Side-chain swaps in a nanobody against a winged helix-turn-helix protein

The target is a winged helix-turn-helix domain-containing protein from Clostridia.

Target sequence: MAEIEERTLPLEKIECADLKILLPEKMIYRNGQEIPLNRHEFDTLVYLARHPGWVQSKEQIYEAVWTEEVADYENAVMWCISQLRKKLEPDPDRLQYIHTVKGVGYKFENRSEE

Starting nanobody, numbered sequentially along its chain: QVQLAESGGGLVQPGGSLRLSCSASGGSRFINTMGWYRQAPGKQRELVASIFRIGNSKTNYADSVKGRFTISRDNVEKRVYLEMNNLKPEDTAVYYCNAEVIADNYWGQGTQVTVSS

Computed backbone of the complex, before any changes:
């Protein structure tokens, strides 16, 4: 088959280990099971996952994800990350996807913490 | 809610140059990726070039335009540019600006580029 490999649409999904993120549908699955996320959680996940391995500060996440002003944005981001981990991480004591870089911020990277 | 405005299209002879510009307004504070797609009559829309917001401004190009087209981005003014050099008749298409904001996609109305002897 002579098929030209051309991309006709923007990025539609992100797949990483057992996670599958469908961008237009705004859905995420872990091992085929849908994980319900609210808007901030989903957008935070996508923001981090589009740049795997890059550390994003709380301020960077806030500016990218929140469209409104929040008085205590650091707590809003921390709560959002906490909820995202609770829903996404297979083992809350051994984070696999969303990691903290102490004093700097958060990153998405497929590796187990030891 | 993000609005995109393209400019810079037109009629040019083979070997000529054009510079496309696209500005973003009215939307989210951050645009993750901006880019250009094109669609020729009877063909599917295809990626031409894209550029990320990150500090090192990673770019992607279609093989057919590598070395001839250059994408650049002005994050302060929320603009993206496409410098098109050594244009060929096969570059004739409607060029669309695209913005990716997290998981959402926004498109401009398109600007015609015609390369004809």

None of these binders has been made or tested; all structures and binding outcomes are computed predictions.

Q: Would you call the binder swap Ile54Ala a gain or a loss for binding?

A: Seemingly neither; the prediction is a wash. In the binder's CDR2 loop, Ile54 rests against target Trp54, while the smaller alanine has no lasting contact. Binder Gln44 meanwhile meets target Thr8. The isoleucine appears dispensable, and the starting design stays.

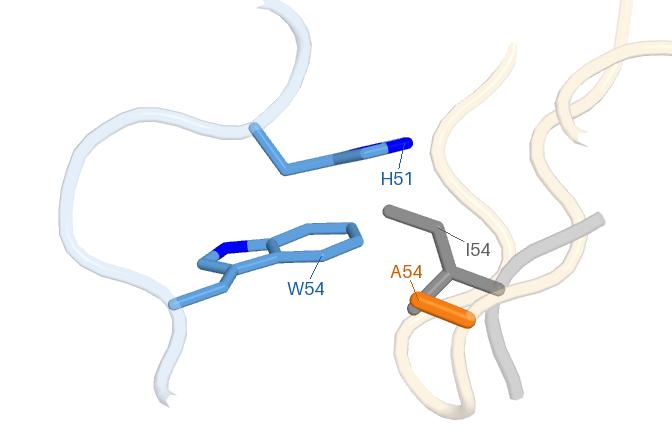
Ile54Ala beside target His51 and Trp54, with the old side chain gray, the new one orange and target residues blue. These views use one predicted model apiece and draw its polar contacts as dashes; a bond that most other predictions lack is treated as absent in the text.

Q: What's the likely effect of Asn98Leu in the binder's CDR3?

A: A predicted gain in binding. Asparagine only grazes target Pro10, whereas leucine packs against it, plausibly because a nonpolar side chain suits the proline's hydrocarbon ring. The swap is kept.

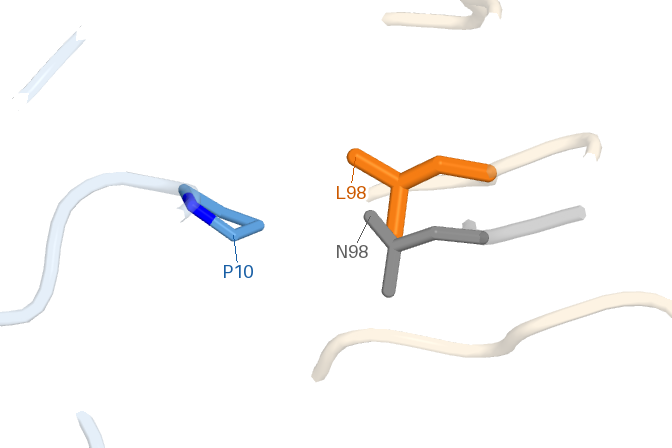
Asn98Leu beside target Pro10.

Q: Do Ile54Tyr in CDR2 and Asn105Asp in CDR3 together strengthen binding?

A: Yes, predicted binding strengthens. Binder Ile54, by now against target Tyr47, gives way to a tyrosine that lies on target Gln60 and hydrogen-bonds to Glu63. Binder Asn105 only brushes the target, while the negative aspartate forms a salt bridge with target Arg50.

The binder also shifts, gaining packing elsewhere but losing its Leu98 contact with target Pro10. Neither swap can take sole credit, and both are carried forward.

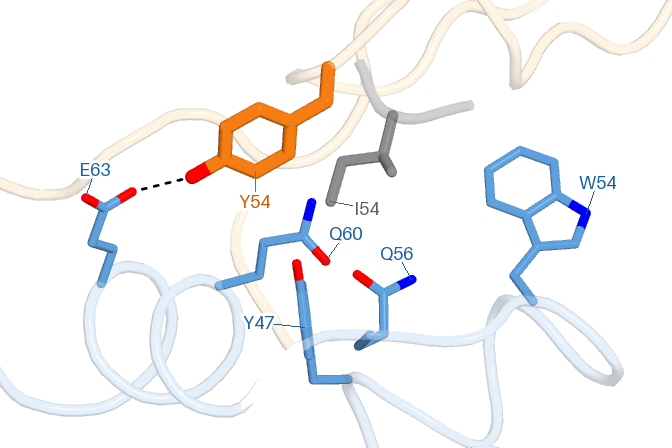
Ile54Tyr among target Tyr47, Trp54, Gln60 and Glu63.

Q: Could Thr33Val in CDR1 cost the binder some of its grip?

A: No, the modelled grip tightens. Threonine hardly reaches target His51. Valine, with a methyl in place of the hydroxyl, settles against that ring as binder Phe52 leaves it. A compact nonpolar group seems to suit the spot, and it joins the best design so far.

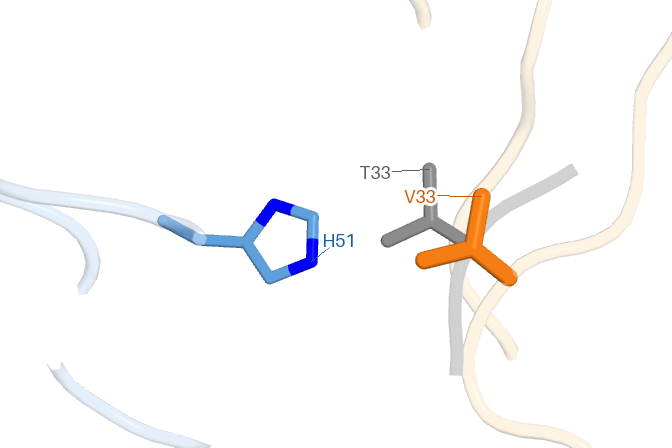
Thr33Val beside target His51.

Q: In your view, is Asn32Leu in CDR1 with Asp105Glu in CDR3 a gain or a loss?

A: A large predicted loss. Beforehand, binder Asn32 lies against target Tyr47 and binder Asp105 pairs with target Arg50. The variant cannot be placed reliably on the target, so its contacts offer no explanation. Glutamate keeps the charge with a longer reach, and leucine removes a polar amide; either could matter. Both are dropped.

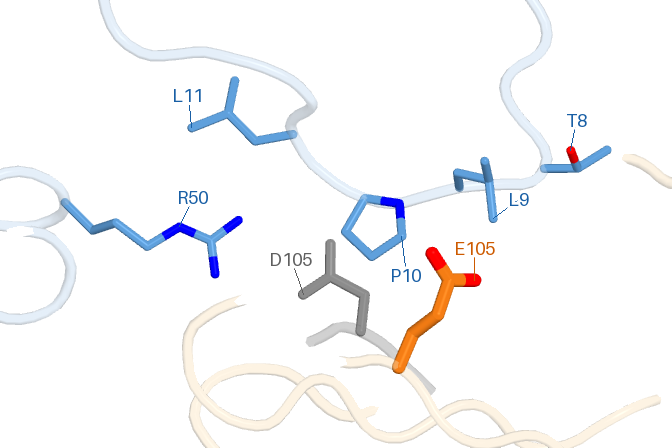
Asp105Glu near target Pro10, Leu11 and Arg50.

Q: What's the likely effect of Phe52Trp in CDR2 with Glu100Pro in CDR3?

A: Much weaker binding is expected. Binder Phe52 touches target Tyr47, Trp54 and Gln56, while binder Glu100 makes a salt bridge to target Arg50 and a hydrogen bond to His51. No trustworthy arrangement emerges after the swaps. Proline cannot make those side-chain bonds and tryptophan may crowd its neighbours, but this round cannot separate the two. Neither is kept.

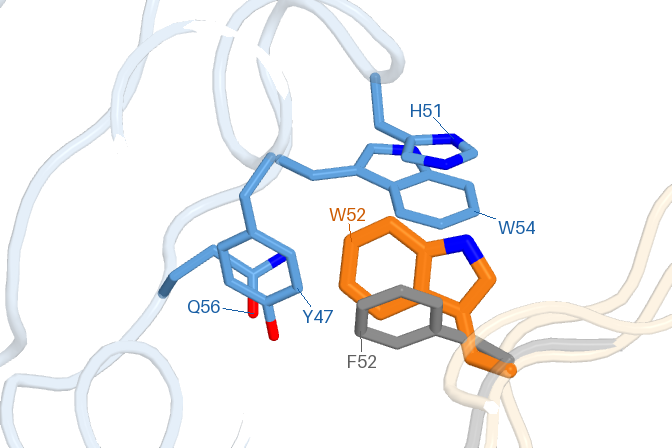
Phe52Trp, laid onto the earlier design's pose, near target Tyr47, Trp54 and Gln56.

Q: Does Arg29Tyr in CDR1 strengthen binding?

A: No, predicted binding gets weaker. The arginine forms a salt bridge with target Asp43, hydrogen-bonds to the backbone of target Val65 and leans on Thr67. Tyrosine holds none of these. That loss seems to outweigh both removing a positive charge near target Arg39 and a new contact between binder Phe30 and target Ala64. The swap is discarded.

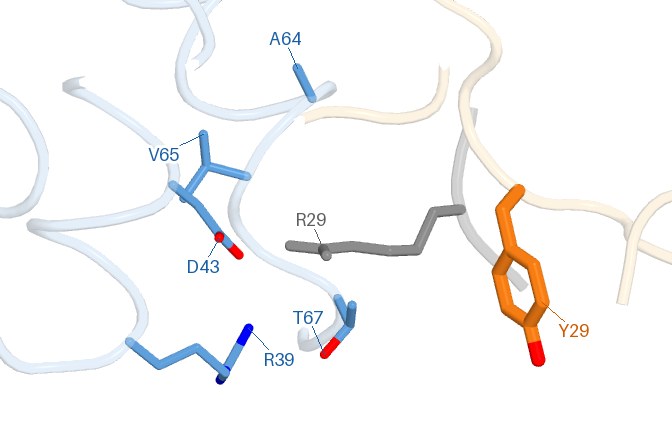
Arg29Tyr near target Arg39, Asp43, Val65 and Thr67.

Q: Could Phe30Gly in CDR1 cost the binder some grip?

A: Yes, the computed grip loosens greatly. Phenylalanine rests on target Glu63, whereas glycine merely skims target Ala64. The binder moves and, despite some new contacts, its Arg29 loses the bonds to target Asp43 and Val65, and its Tyr54 the hydrogen bond to target Glu63. Having no side chain, glycine may leave the loop too flexible. Phenylalanine stays.

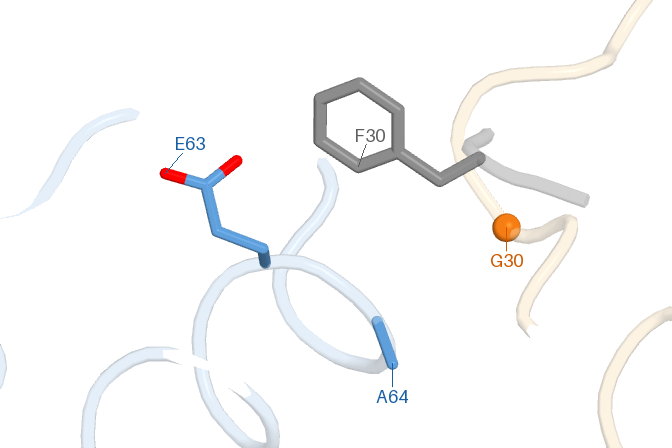
Phe30Gly beside target Glu63 and Ala64.

Q: Would you judge Arg53Lys with Lys58Glu, both in CDR2, a gain or a loss?

A: By prediction, a large loss. Binder position 53 gives up only a faint touch on target Glu63, and binder position 58 lies against target Trp54 before and after. Farther off, binder Arg29 loses its salt bridge to target Asp43. The charge reversal may matter, but the local contacts do not explain so large a drop. The pair is set aside.

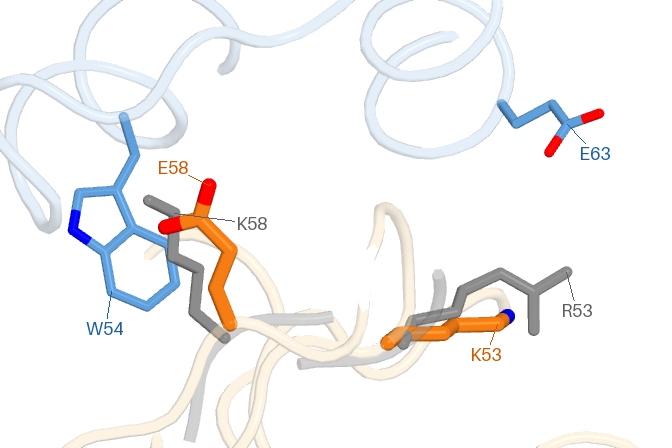
Lys58Glu and Arg53Lys with target Trp54 and Glu63.

Q: What's the likely effect of Phe30Lys in CDR1 with Tyr54Ser in CDR2?

A: Likely no real change in predicted binding. Lysine only brushes target Glu63, where phenylalanine packs. Serine loses tyrosine's hydrogen bond to that glutamate but makes one to target Gln60, so one hydroxyl may stand in for another. Binder Phe52 trades target Tyr47 and Gln56 for His51. The best design so far is unchanged.

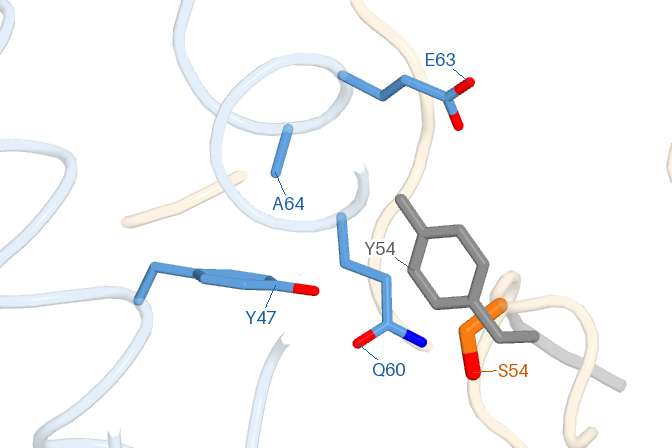
Tyr54Ser near target Gln60 and Glu63.

Q: Does Phe52Pro in CDR2 strengthen binding?

A: Yes, predicted binding strengthens greatly. Phenylalanine spans target Tyr47, Trp54 and Gln56, and proline keeps only Trp54. But the binder resettles: its Phe30 gains target Tyr47 and Ala64, and its Val33 gains target Trp54, while its Arg29 lets go of the target.

The small, rigid proline may let neighbouring nonpolar side chains fit better, which would explain how a residue can touch less and still help. It is carried forward.

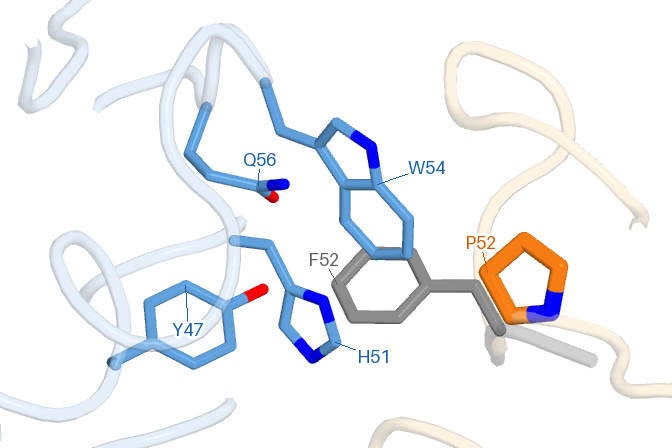
Phe52Pro among target Tyr47, His51, Trp54 and Gln56.

Q: Could Asp105Gln in CDR3 cost the binder some of its hold?

A: Yes, the modelled hold loosens sharply. Glutamine still lies against target Arg50 but, being neutral, cannot keep aspartate's salt bridge. Binder Phe30 also leaves target Tyr47 and Ala64, although binder Arg29 regains target Asp43. This lone swap suggests that the negative charge matters, and aspartate is retained.

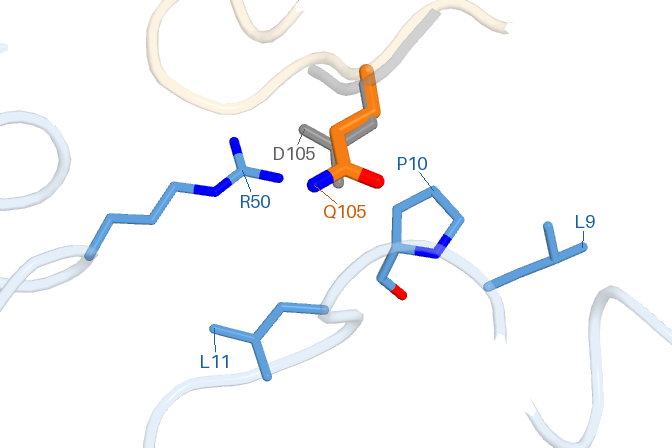
Asp105Gln near target Pro10 and Arg50.

Q: Is Tyr54Phe in CDR2 with Glu100Ile in CDR3 a gain or a loss, would you say?

A: A heavy loss, as computed. Phenylalanine lacks the hydroxyl that bonds to target Glu63, and isoleucine lacks the carboxylate that engages target Arg50 and His51. The variant has no dependable placement, so blaming these missing polar groups is an inference, and their shares are unknown. Neither swap is adopted.

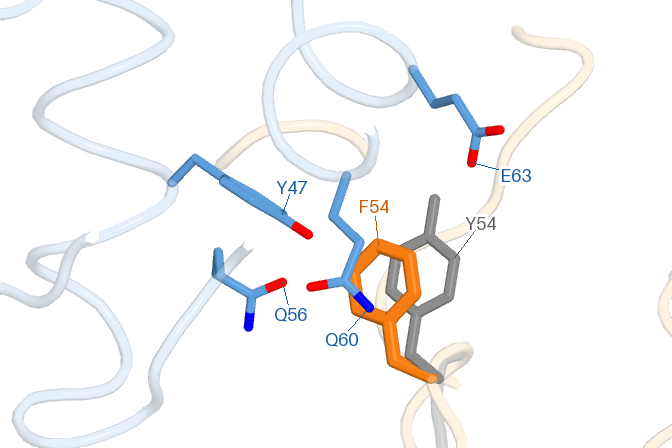
Tyr54Phe, laid onto the earlier design's pose, near target Gln60 and Glu63.

Q: What's the likely effect of Arg29Lys in CDR1 with Ile102Leu in CDR3?

A: A gain in binding is expected. Neither arginine nor lysine at binder position 29 has a stable contact in this pose. Leucine keeps isoleucine's packing on target Asp43 and its backbone hydrogen bond to target Arg50, but loses target Val46, Tyr47 and Ala64. The contacts do not account for the gain. Both swaps enter the best design so far.

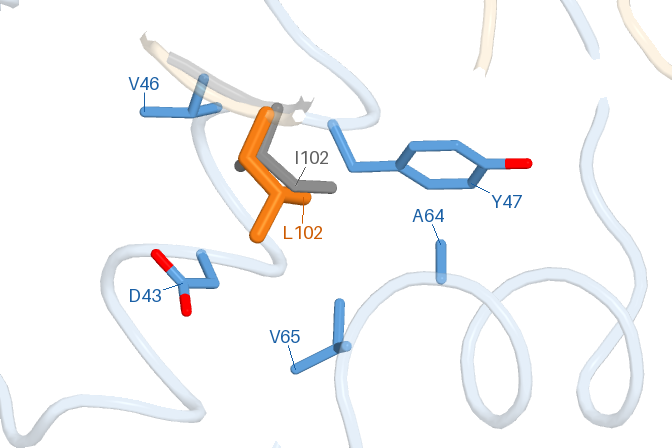
Ile102Leu among target Asp43, Val46, Tyr47 and Ala64.

Q: Do Val33Leu in CDR1 and Tyr54Met in CDR2 strengthen binding?

A: No, predicted binding gets much weaker. Valine sits against target His51 and Trp54, which leucine only grazes. Methionine scarcely reaches target Gln60 and loses tyrosine's hydrogen bond to target Glu63. The binder shifts, picking up target Arg7 and Thr8 while its Ser57 leaves target Trp54. Leucine's bulk, the missing hydroxyl or both may be responsible. The pair is dropped.

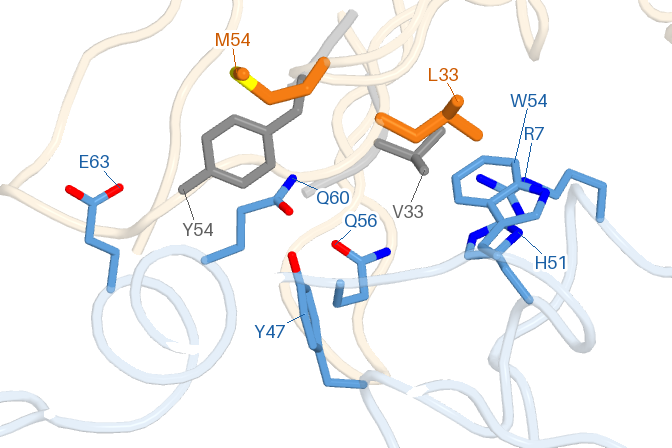
Tyr54Met and Val33Leu with target His51, Trp54, Gln60 and Glu63.

Q: Could Asp105Arg in CDR3 cost the binder some of its grip?

A: Yes, the predicted grip loosens greatly. Aspartate touches target Pro10 and pairs with target Arg50. In a shifted pose, arginine finds a salt bridge with target Glu12 but brings its positive charge close to target Arg50. Repulsion in place of attraction probably outweighs the new pairing, and aspartate stays.

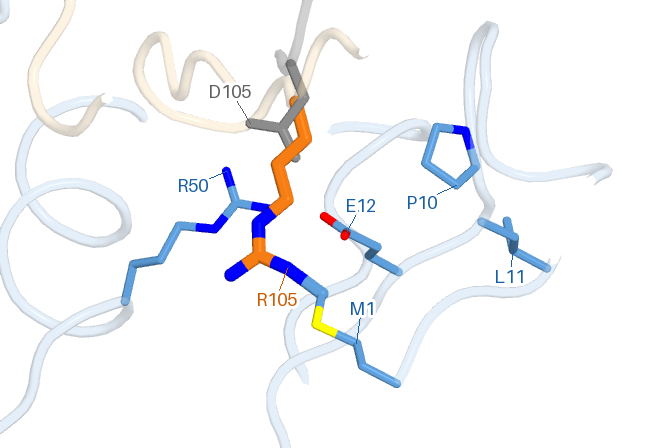
Asp105Arg near target Pro10, Glu12 and Arg50.

The best design overall carries Arg29Lys, Thr33Val, Phe52Pro, Ile54Tyr, Asn98Leu, Ile102Leu and Asn105Asp. It is predicted to bind far better than the start, with a confidently modelled interface.

Final sequence: QVQLAESGGGLVQPGGSLRLSCSASGGSKFINVMGWYRQAPGKQRELVASIPRYGNSKTNYADSVKGRFTISRDNVEKRVYLEMNNLKPEDTAVYYCLAEVLADDYWGQGTQVTVSS

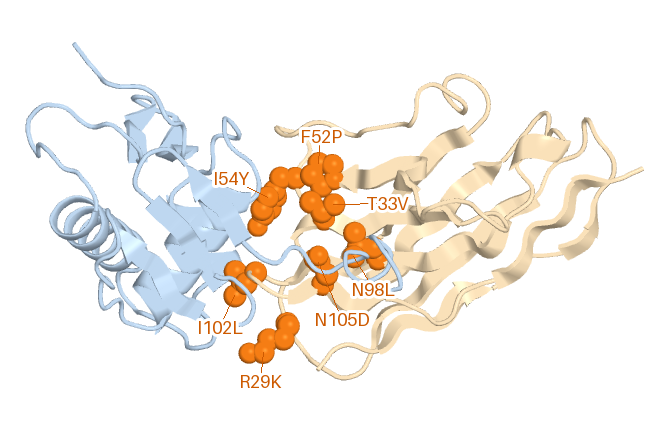
The whole final complex, with the target pale blue, the binder pale orange and side chains that differ from the start as orange spheres.

The predictions favor an acidic CDR3 around target Arg50. Binder Glu100 and Asp105 both form salt bridges with it, and the backbone of binder Leu102 adds a hydrogen bond. Nearby, binder Asp104 pairs with target Lys26, and binder Ala103 rests on target Leu23. The evidence is clearest for aspartate at binder position 105.

Against the target's Tyr47, His51 and Trp54, they favor nonpolar packing from binder Phe30 and the compact Val33 and Pro52. At binder position 54, a hydroxyl that reaches target Glu63 or Gln60 appears suitable, though no round isolates its effect.

They disfavor glutamine or arginine at binder position 105, glycine at 30 and, in the earlier pose, tyrosine at 29. Replacing binder Glu100, enlarging Val33 or reversing the charge of Lys58 also calls for caution, although each fares badly in a paired swap and is never tried alone.